# Fitting a nanobody to ribosomal protein bS16

The surface this nanobody covers on bS16, a protein of the bacterial small ribosomal subunit, runs from a set of strands across neighbouring loops to a helix. It mixes aromatic and aliphatic side chains with charged ones.

Target sequence: MVVIRMARGGAKKRPFYHIVVADSRSRRDGRFIERLGFYNPIGAVAELRIDKERAAYWLSQGAQPSDTVAGFLKKEGVSKTGVASV

Starting nanobody: EVQLVESGGGLVQPGRSLTLSCAASGFTVSTYIMGWYRQAPGKQRELVAAIIDDATFYIDSVRGRFTISRDNAKNSIYLQMNSLRPEDTALYYCARKDLISGTGRLEHYWGQGTQVTVSS

Co-folded model of the target and the binder:
Amino acid sequence: MVVIRMARGGAKKRPFYHIVVADSRSRRDGRFIERLGFYNPIGAVAELRIDKERAAYWLSQGAQPSDTVAGFLKKEGVSKTGVASV
Amino acid sequence: EVQLVESGGGLVQPGRSLTLSCAASGFTVSTYIMGWYRQAPGKQRELVAAIIDDATFYIDSVRGRFTISRDNAKNSIYLQMNSLRPEDTALYYCARKDLISGTGRLEHYWGQGTQVTVSS
Repeated sequence: MVVIRMARGGAKKRPFYHIVVADSRSRRDGRFIERLGFYNPIGAVAELRIDKERAAYWLSQGAQPSDTVAGFLKKEGVSKTGVASV
Repeated sequence: EVQLVESGGGLVQPGRSLTLSCAASGFTVSTYIMGWYRQAPGKQRELVAAIIDDATFYIDSVRGRFTISRDNAKNSIYLQMNSLRPEDTALYYCARKDLISGTGRLEHYWGQGTQVTVSS
């Protein structure tokens, strides 16, 4: 099953989260099919970015987002049918 | 109504432990980025730990000593604080992080905070 989830990455000092498309059987922080974006919990302003068009494509292919990623996609108007204005 | 209620703070000696609790209502904690922040007098509020789905994050000064966890049945998050030091003295806040649509930035919903004082 293909999923869209957060995976810990970054350097050994400062964790950084990638938002990735992966096989659900893969290790959370291992191999992935495509990187859609990131979440940076530290810095002057906490920042989250996601490629909405690629996310919509993977949703249309049946990818299952994690609970948190699904919430972000809904808030940004992303569904399997495309990207709506929010 | 969204509410976050922290508890479990207190006065403790260095080297001791405390568990902070944050009970949430008006939303489901498992669908949000949740975090613990702290603010010492005269300083800015700083992130301490966060939980995102099944992933956790800690700042360097607490890694290995503090553990964030979530209990979905109780709609709560916790901060287990071990080996407490005087510099951990602060008002500790539970936070829900919300994406501000279209900006790539997050806003915070805060609780009232619970005081942790580490002193001899």

Both chains are numbered sequentially, with no antibody numbering scheme. CDR1, CDR2 and CDR3 are the nanobody's binding loops. Each round mutates the parent sequence, meaning the best design so far, and is judged against it. All structures and binding effects here are computed, not measured.

## CDR2 and CDR3 across the strands and helix

Round 1. Are glycine in place of Asp53, phenylalanine in place of Leu99 and serine in place of Gly104 likely to strengthen the nanobody's binding?

Prediction: No, they probably weaken it greatly. In the parent, Asp53 in CDR2 hydrogen bonds to target Ser66 and Thr68. In CDR3, Leu99 rests on target Phe72 and Glu76, and Gly104 pairs backbones with target Leu48. The variant has no reliable placement, and any of the three mutations could be responsible.

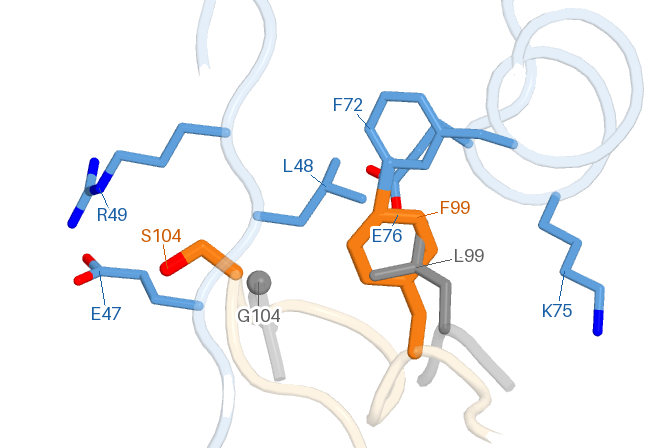
Phenylalanine in place of Leu99 and serine in place of Gly104 near target Leu48, Phe72 and Glu76, with old side chains gray, new ones orange and target residues blue. Only one of the repeated predictions is pictured each time, with dashes for its possible hydrogen bonds; the description keeps to bonds found in a majority of the models.

Round 2. Which binds more tightly, the parent sequence or a variant with leucine in place of Ala55, tyrosine in place of Phe57 and alanine in place of Ser101?

Prediction: The variant, by a wide margin, and it becomes the parent. In CDR2, Ala55 touches only target Tyr17, while leucine also reaches Met6 and Arg28, plausibly burying more nonpolar surface. Tyr57 keeps only target Pro15 from phenylalanine's broader footprint. In CDR3, Ala101 trades a hydrogen bond to the backbone of target Lys75 for packing against Lys75 and Val86. The credit belongs to the set.

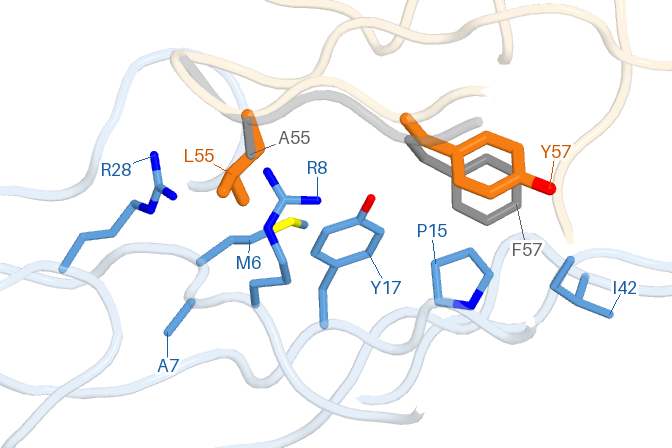
Leucine in place of Ala55 and tyrosine in place of Phe57, beside target Met6, Pro15, Tyr17 and Arg28.

## CDR1 and the flanks of CDR3

Round 3. Is complex formation favoured or disfavoured by aspartate in place of Thr31, glycine in place of Lys97 and tyrosine in place of Glu107?

Prediction: Strongly disfavoured. Binder Asp31 brings a negative charge close to target Asp67, and glycine removes the hydrogen bond from Lys97 to target Tyr39. Position 107 makes no lasting contact with either side chain.

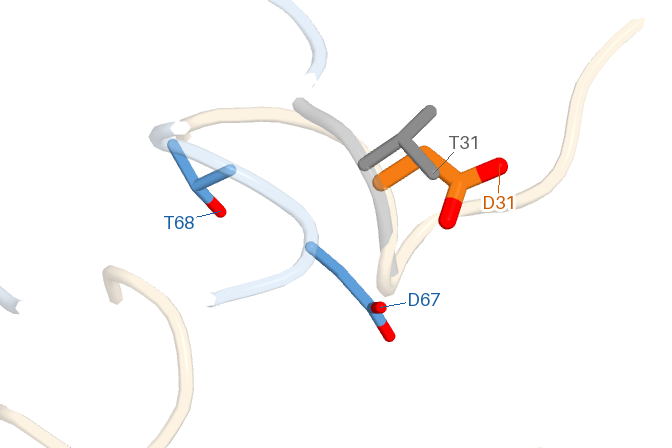
Aspartate in place of Thr31, beside target Asp67 and Thr68.

Round 4. Is aspartate in place of Thr31, on its own, likely to strengthen binding?

Prediction: No, it probably weakens it. Threonine only grazes target Asp67 and Thr68 at the start of the helix. Aspartate sets one carboxylate beside another, so repulsion is the likely cost.

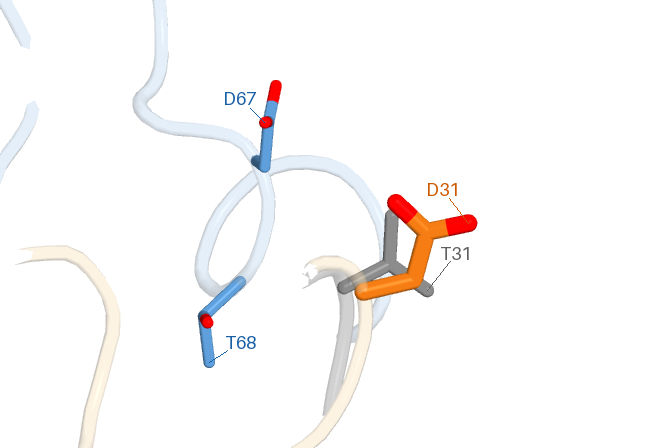
Target Asp67 and Thr68, with aspartate in place of the binder's Thr31.

Round 5. Compare tyrosine in place of Glu107 with the parent sequence: which binds more tightly?

Prediction: The parent does. Neither side chain at this CDR3 position holds a contact with the target, so the contacts do not explain the loss.

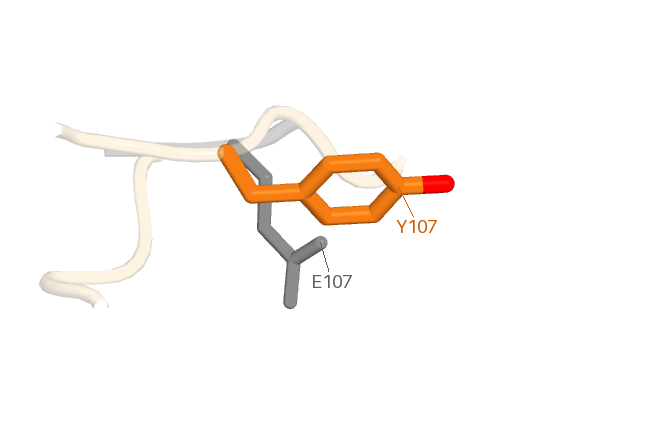
Tyrosine in place of Glu107, with no target residue near enough to draw.

Round 6. Do aspartate in place of Thr31, phenylalanine in place of Leu99 and serine in place of Arg105 favour or disfavour the complex?

Prediction: They disfavour it heavily. In the parent, Leu99 lies against Phe72, Lys75 and Glu76 of the target helix, and binder Arg105 leans on target Val45. The variant cannot be placed with confidence. A bulkier ring or the shortened side chain at 105 may add to the penalty from Asp31.

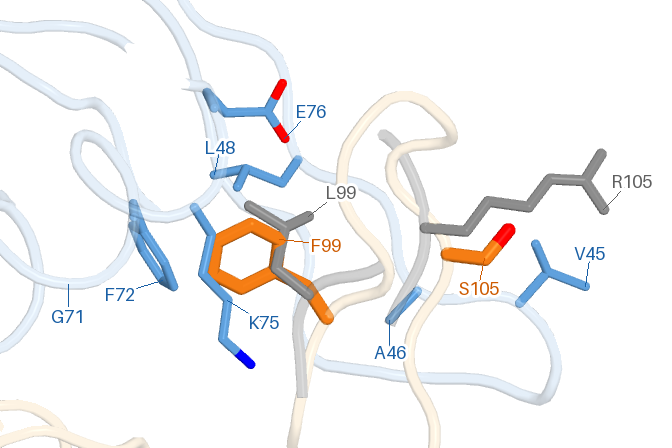
Phenylalanine in place of Leu99 and serine in place of Arg105, near target Val45, Phe72 and Lys75.

Round 7. Are aspartate in place of Thr31, phenylalanine in place of Leu99 and glutamate in place of Leu106 likely to strengthen binding?

Prediction: No, they probably weaken it severely. The parent's Leu106 nestles among target Tyr39, Ala46 and Leu48, a largely nonpolar spot where burying a charge should be costly. However, the variant's geometry is uncertain, and the other two mutations are already suspects.

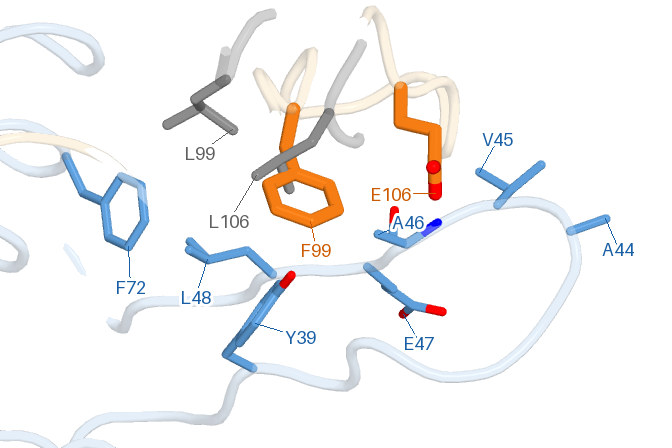
Phenylalanine in place of Leu99 and glutamate in place of Leu106, overlaid on the parent's pose near target Tyr39, Leu48 and Phe72.

## Around the target's Tyr17 and Tyr39

Round 8. Which binds more tightly, the parent sequence or a variant with alanine in place of Leu55, phenylalanine in place of Leu106 and proline in place of His108?

Prediction: Neither; they look equivalent, and the parent stays. Ala55 gives up target Met6 and Arg28. Phe106 keeps target Tyr39 and Leu48, loses Ala46 and adds Glu47 and Phe72, while binder position 108 stays out of steady contact. A gain in CDR3 may offset a loss in CDR2.

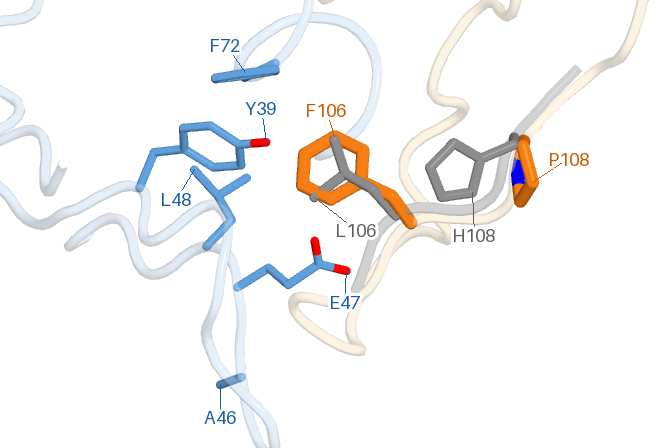
Phenylalanine in place of Leu106 and proline in place of His108, with target Tyr39, Glu47, Leu48 and Phe72.

Round 9. Is complex formation favoured or disfavoured by valine in place of Leu55?

Prediction: Disfavoured. Valine still meets target Met6, Tyr17 and Arg28 and even adds Arg8, so its own contacts do not explain the result. Its shorter, branched shape may seat the loop differently, and binder Asp60 does lose its salt bridge to target Lys13.

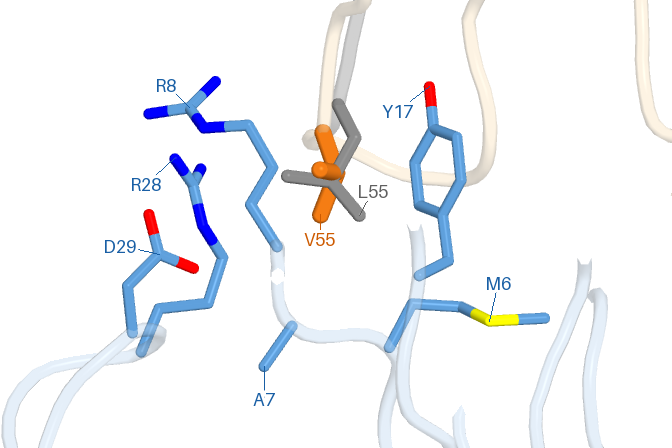
Valine in place of Leu55, among target Met6, Arg8, Tyr17 and Arg28.

Round 10. Is aspartate in place of Tyr57 likely to strengthen binding?

Prediction: Yes, likely, and this variant becomes the parent. Tyrosine simply rests on target Pro15, whereas aspartate forms a salt bridge with target Arg8 and a hydrogen bond to Tyr17. A small acid appears to suit this basic patch better than a ring. Elsewhere, binder Asp98 gains a salt bridge to target Lys75.

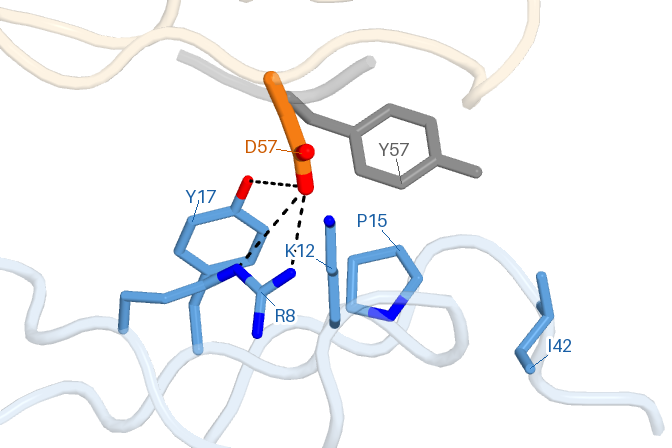
Aspartate in place of Tyr57, near target Arg8, Pro15 and Tyr17.

## Along the target helix

Round 11. Which binds more tightly, the parent sequence or a variant with phenylalanine in place of Tyr32, tyrosine in place of Asp98 and threonine in place of Leu106?

Prediction: The parent, by far. The variant finds no convincing binding position. Tyr32 only brushes target Thr68 in the parent, but Asp98 pairs with target Lys75, and Leu106 sits against target Tyr39, Glu47 and Phe72. Losing both the charge and some nonpolar bulk is a plausible cause.

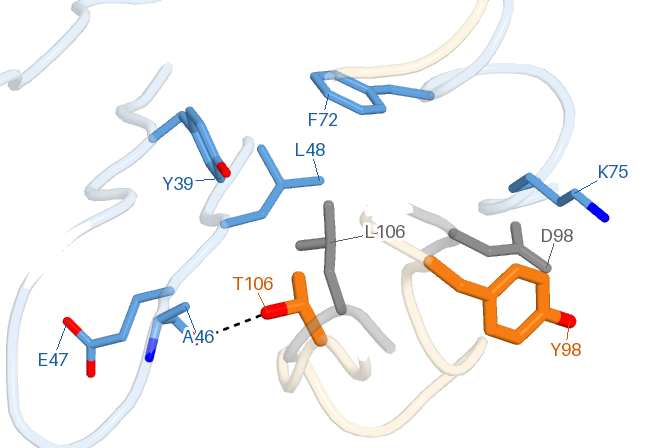
Threonine in place of Leu106 and tyrosine in place of Asp98, near target Tyr39, Phe72 and Lys75.

Round 12. Does histidine in place of Tyr32 favour or disfavour the complex?

Prediction: It disfavours it. Either ring only skims target Thr68, yet binder Ser30 loses its hydrogen bond to target Asp67, and binder Asp98 and Leu99 let go of target Lys75. Tyrosine may act indirectly, supporting CDR1 and CDR3.

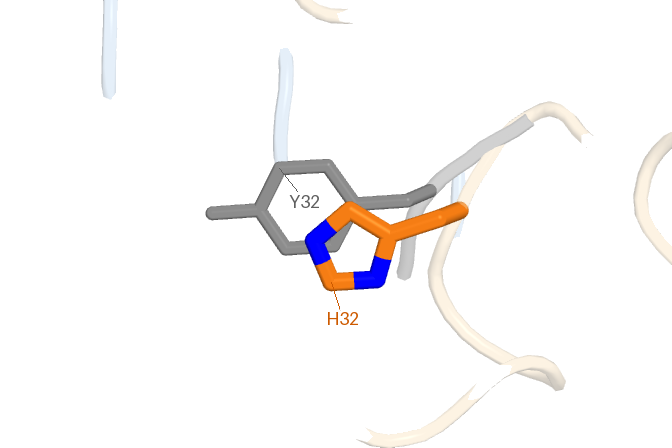
Histidine in place of Tyr32, with no target residue close enough to show.

Round 13. Are histidine in place of Tyr32, serine in place of Lys97 and aspartate in place of Gly102 likely to strengthen binding?

Prediction: No, they are probably neutral, so the parent stays. His32 remains at the margin, and Ser97 loses lysine's bonds to target Tyr39 and Glu47. Asp102 keeps the backbone hydrogen bond to target Glu76, despite their like charges, and adds a salt bridge to target Lys52. That bridge may compensate for the other mutations.

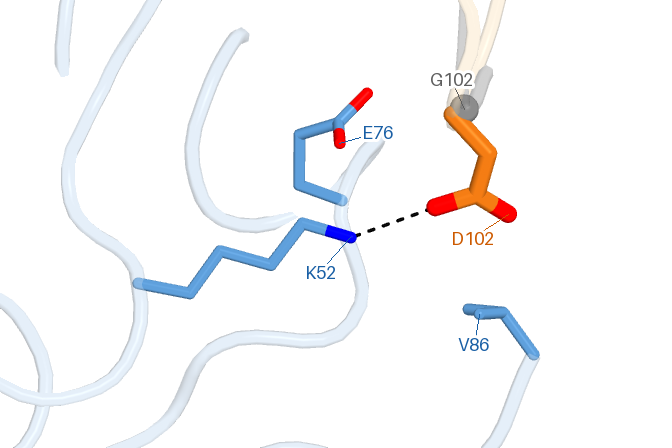
Aspartate in place of Gly102, near target Lys52, Glu76 and Val86.

Round 14. Compare tyrosine in place of the binder's Ile52 with the parent sequence: which binds more tightly?

Prediction: The parent, by a large margin. This CDR2 isoleucine fits among target Tyr17, Tyr39 and Thr68, where strands meet helix. A long aromatic side chain probably lacks room there, though the variant gives no dependable structure to confirm it.

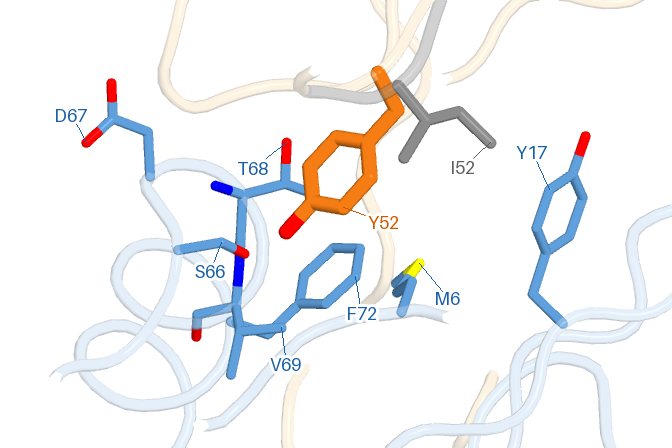
Tyrosine in place of Ile52, overlaid on the parent's pose near target Met6, Tyr17 and Thr68.

Round 15. Is complex formation favoured or disfavoured by asparagine in place of Ser30?

Prediction: Neither; it looks unaffected, and serine stays. Both small polar side chains hydrogen bond to target Asp67, which may be why the swap is tolerated even as binder Thr31 loses its contact there.

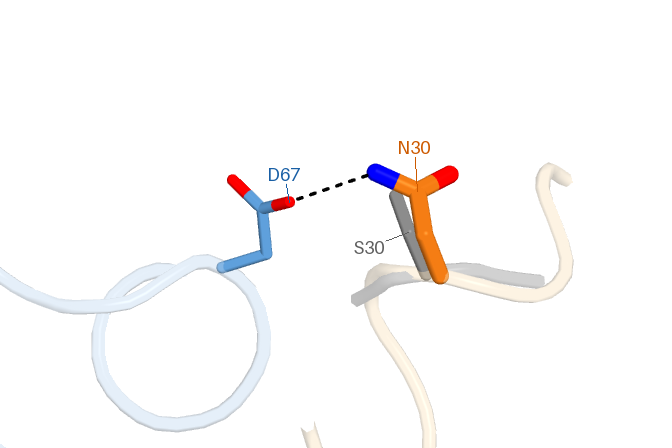
Asparagine in place of Ser30, beside target Asp67.

## The tip of CDR3

Round 16. Are tyrosine in place of Lys97, lysine in place of Gly102 and threonine in place of Gly104 likely to strengthen binding?

Prediction: No, they probably weaken it sharply. In the parent, Lys97 bonds to target Tyr39 and Glu47, Gly102 to target Glu76, and Gly104 to the backbone of target Glu47 and Leu48. Glycine permits tight turns and close approach, which larger residues could spoil, but the variant's arrangement is unresolved.

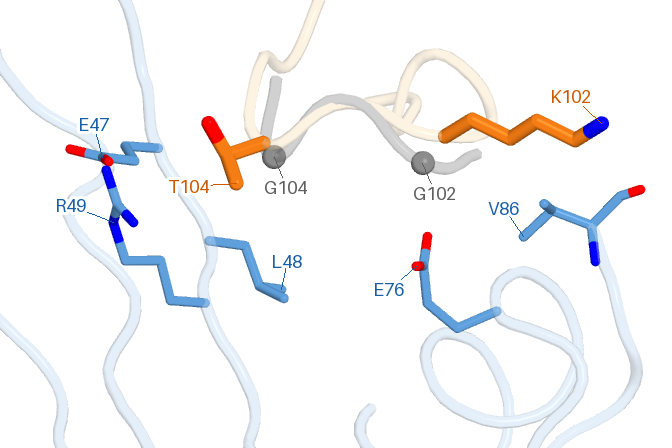
Threonine in place of Gly104 and lysine in place of Gly102, near target Glu47, Leu48 and Glu76.

Round 17. Which binds more tightly, the parent sequence or a variant with asparagine in place of Asp53, arginine in place of Gly102 and alanine in place of Gly104?

Prediction: The parent, by a long way. Both CDR3 glycines gain side chains, and position 53 loses the charge that may reinforce its hydrogen bonds to target Ser66 and Thr68. No trustworthy complex emerges, and the effects cannot be separated.

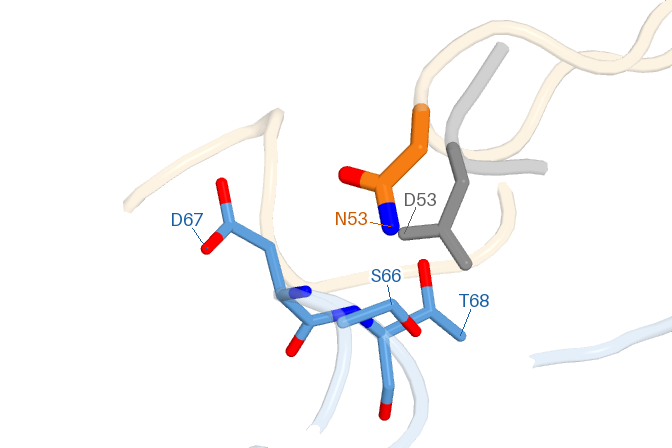
Asparagine in place of Asp53, overlaid on the parent's pose beside target Ser66, Asp67 and Thr68.

Round 18. Is complex formation favoured or disfavoured by lysine in place of Gly102 alone?

Prediction: Strongly disfavoured. Lysine touches target Val86 but loses the backbone hydrogen bond to Glu76, and CDR1 slips from target Asp67. Since aspartate is tolerated here in round 13's combination, the problem may be lysine's length or its positive charge near target Lys52.

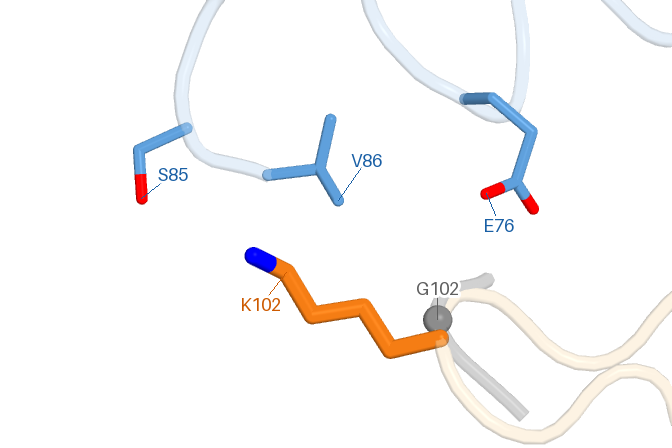
Lysine in place of Gly102, near target Glu76, Ser85 and Val86.

## What bS16 wants from a binder

The best design comes from round 10, with leucine in place of Ala55, aspartate in place of Phe57 and alanine in place of Ser101. It is predicted to bind far better than the starting nanobody, with moderate confidence in the modelled interface.

Final sequence: EVQLVESGGGLVQPGRSLTLSCAASGFTVSTYIMGWYRQAPGKQRELVAAIIDDLTDYIDSVRGRFTISRDNAKNSIYLQMNSLRPEDTALYYCARKDLIAGTGRLEHYWGQGTQVTVSS

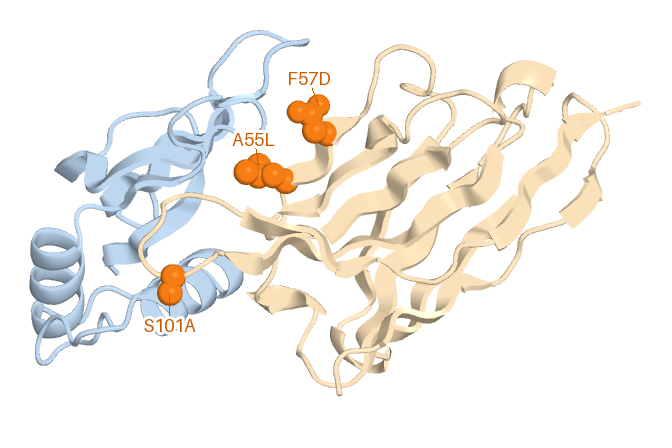
The whole final complex, with the target pale blue, the binder pale orange and side chains that differ from the start as orange spheres.

In CDR2, the predictions favour aliphatic side chains around target Tyr17: isoleucine over tyrosine at binder position 52, and leucine over valine at 55. Beside them, they favour an acid at 57 facing target Arg8. Binder Asp53 supplies hydrogen bonds at the start of the helix, though it is never tested alone.

In CDR3, the favoured design covers target Tyr39 and Phe72 with nonpolar residues at 99 and 106, helped by Ile33 from CDR1. It also keeps Gly104 for backbone pairing, with Lys97 and Asp98 opposite complementary charges. This evidence comes from combined mutations, in which phenylalanine at 106 and serine at 97 can be tolerated.

At the binder's edges, the predictions favour keeping Tyr32 and Glu107 and accept serine or asparagine at 30. They argue against an acid at 31 beside target Asp67 and, more strongly, against a bulky ring at 52 or lysine at 102.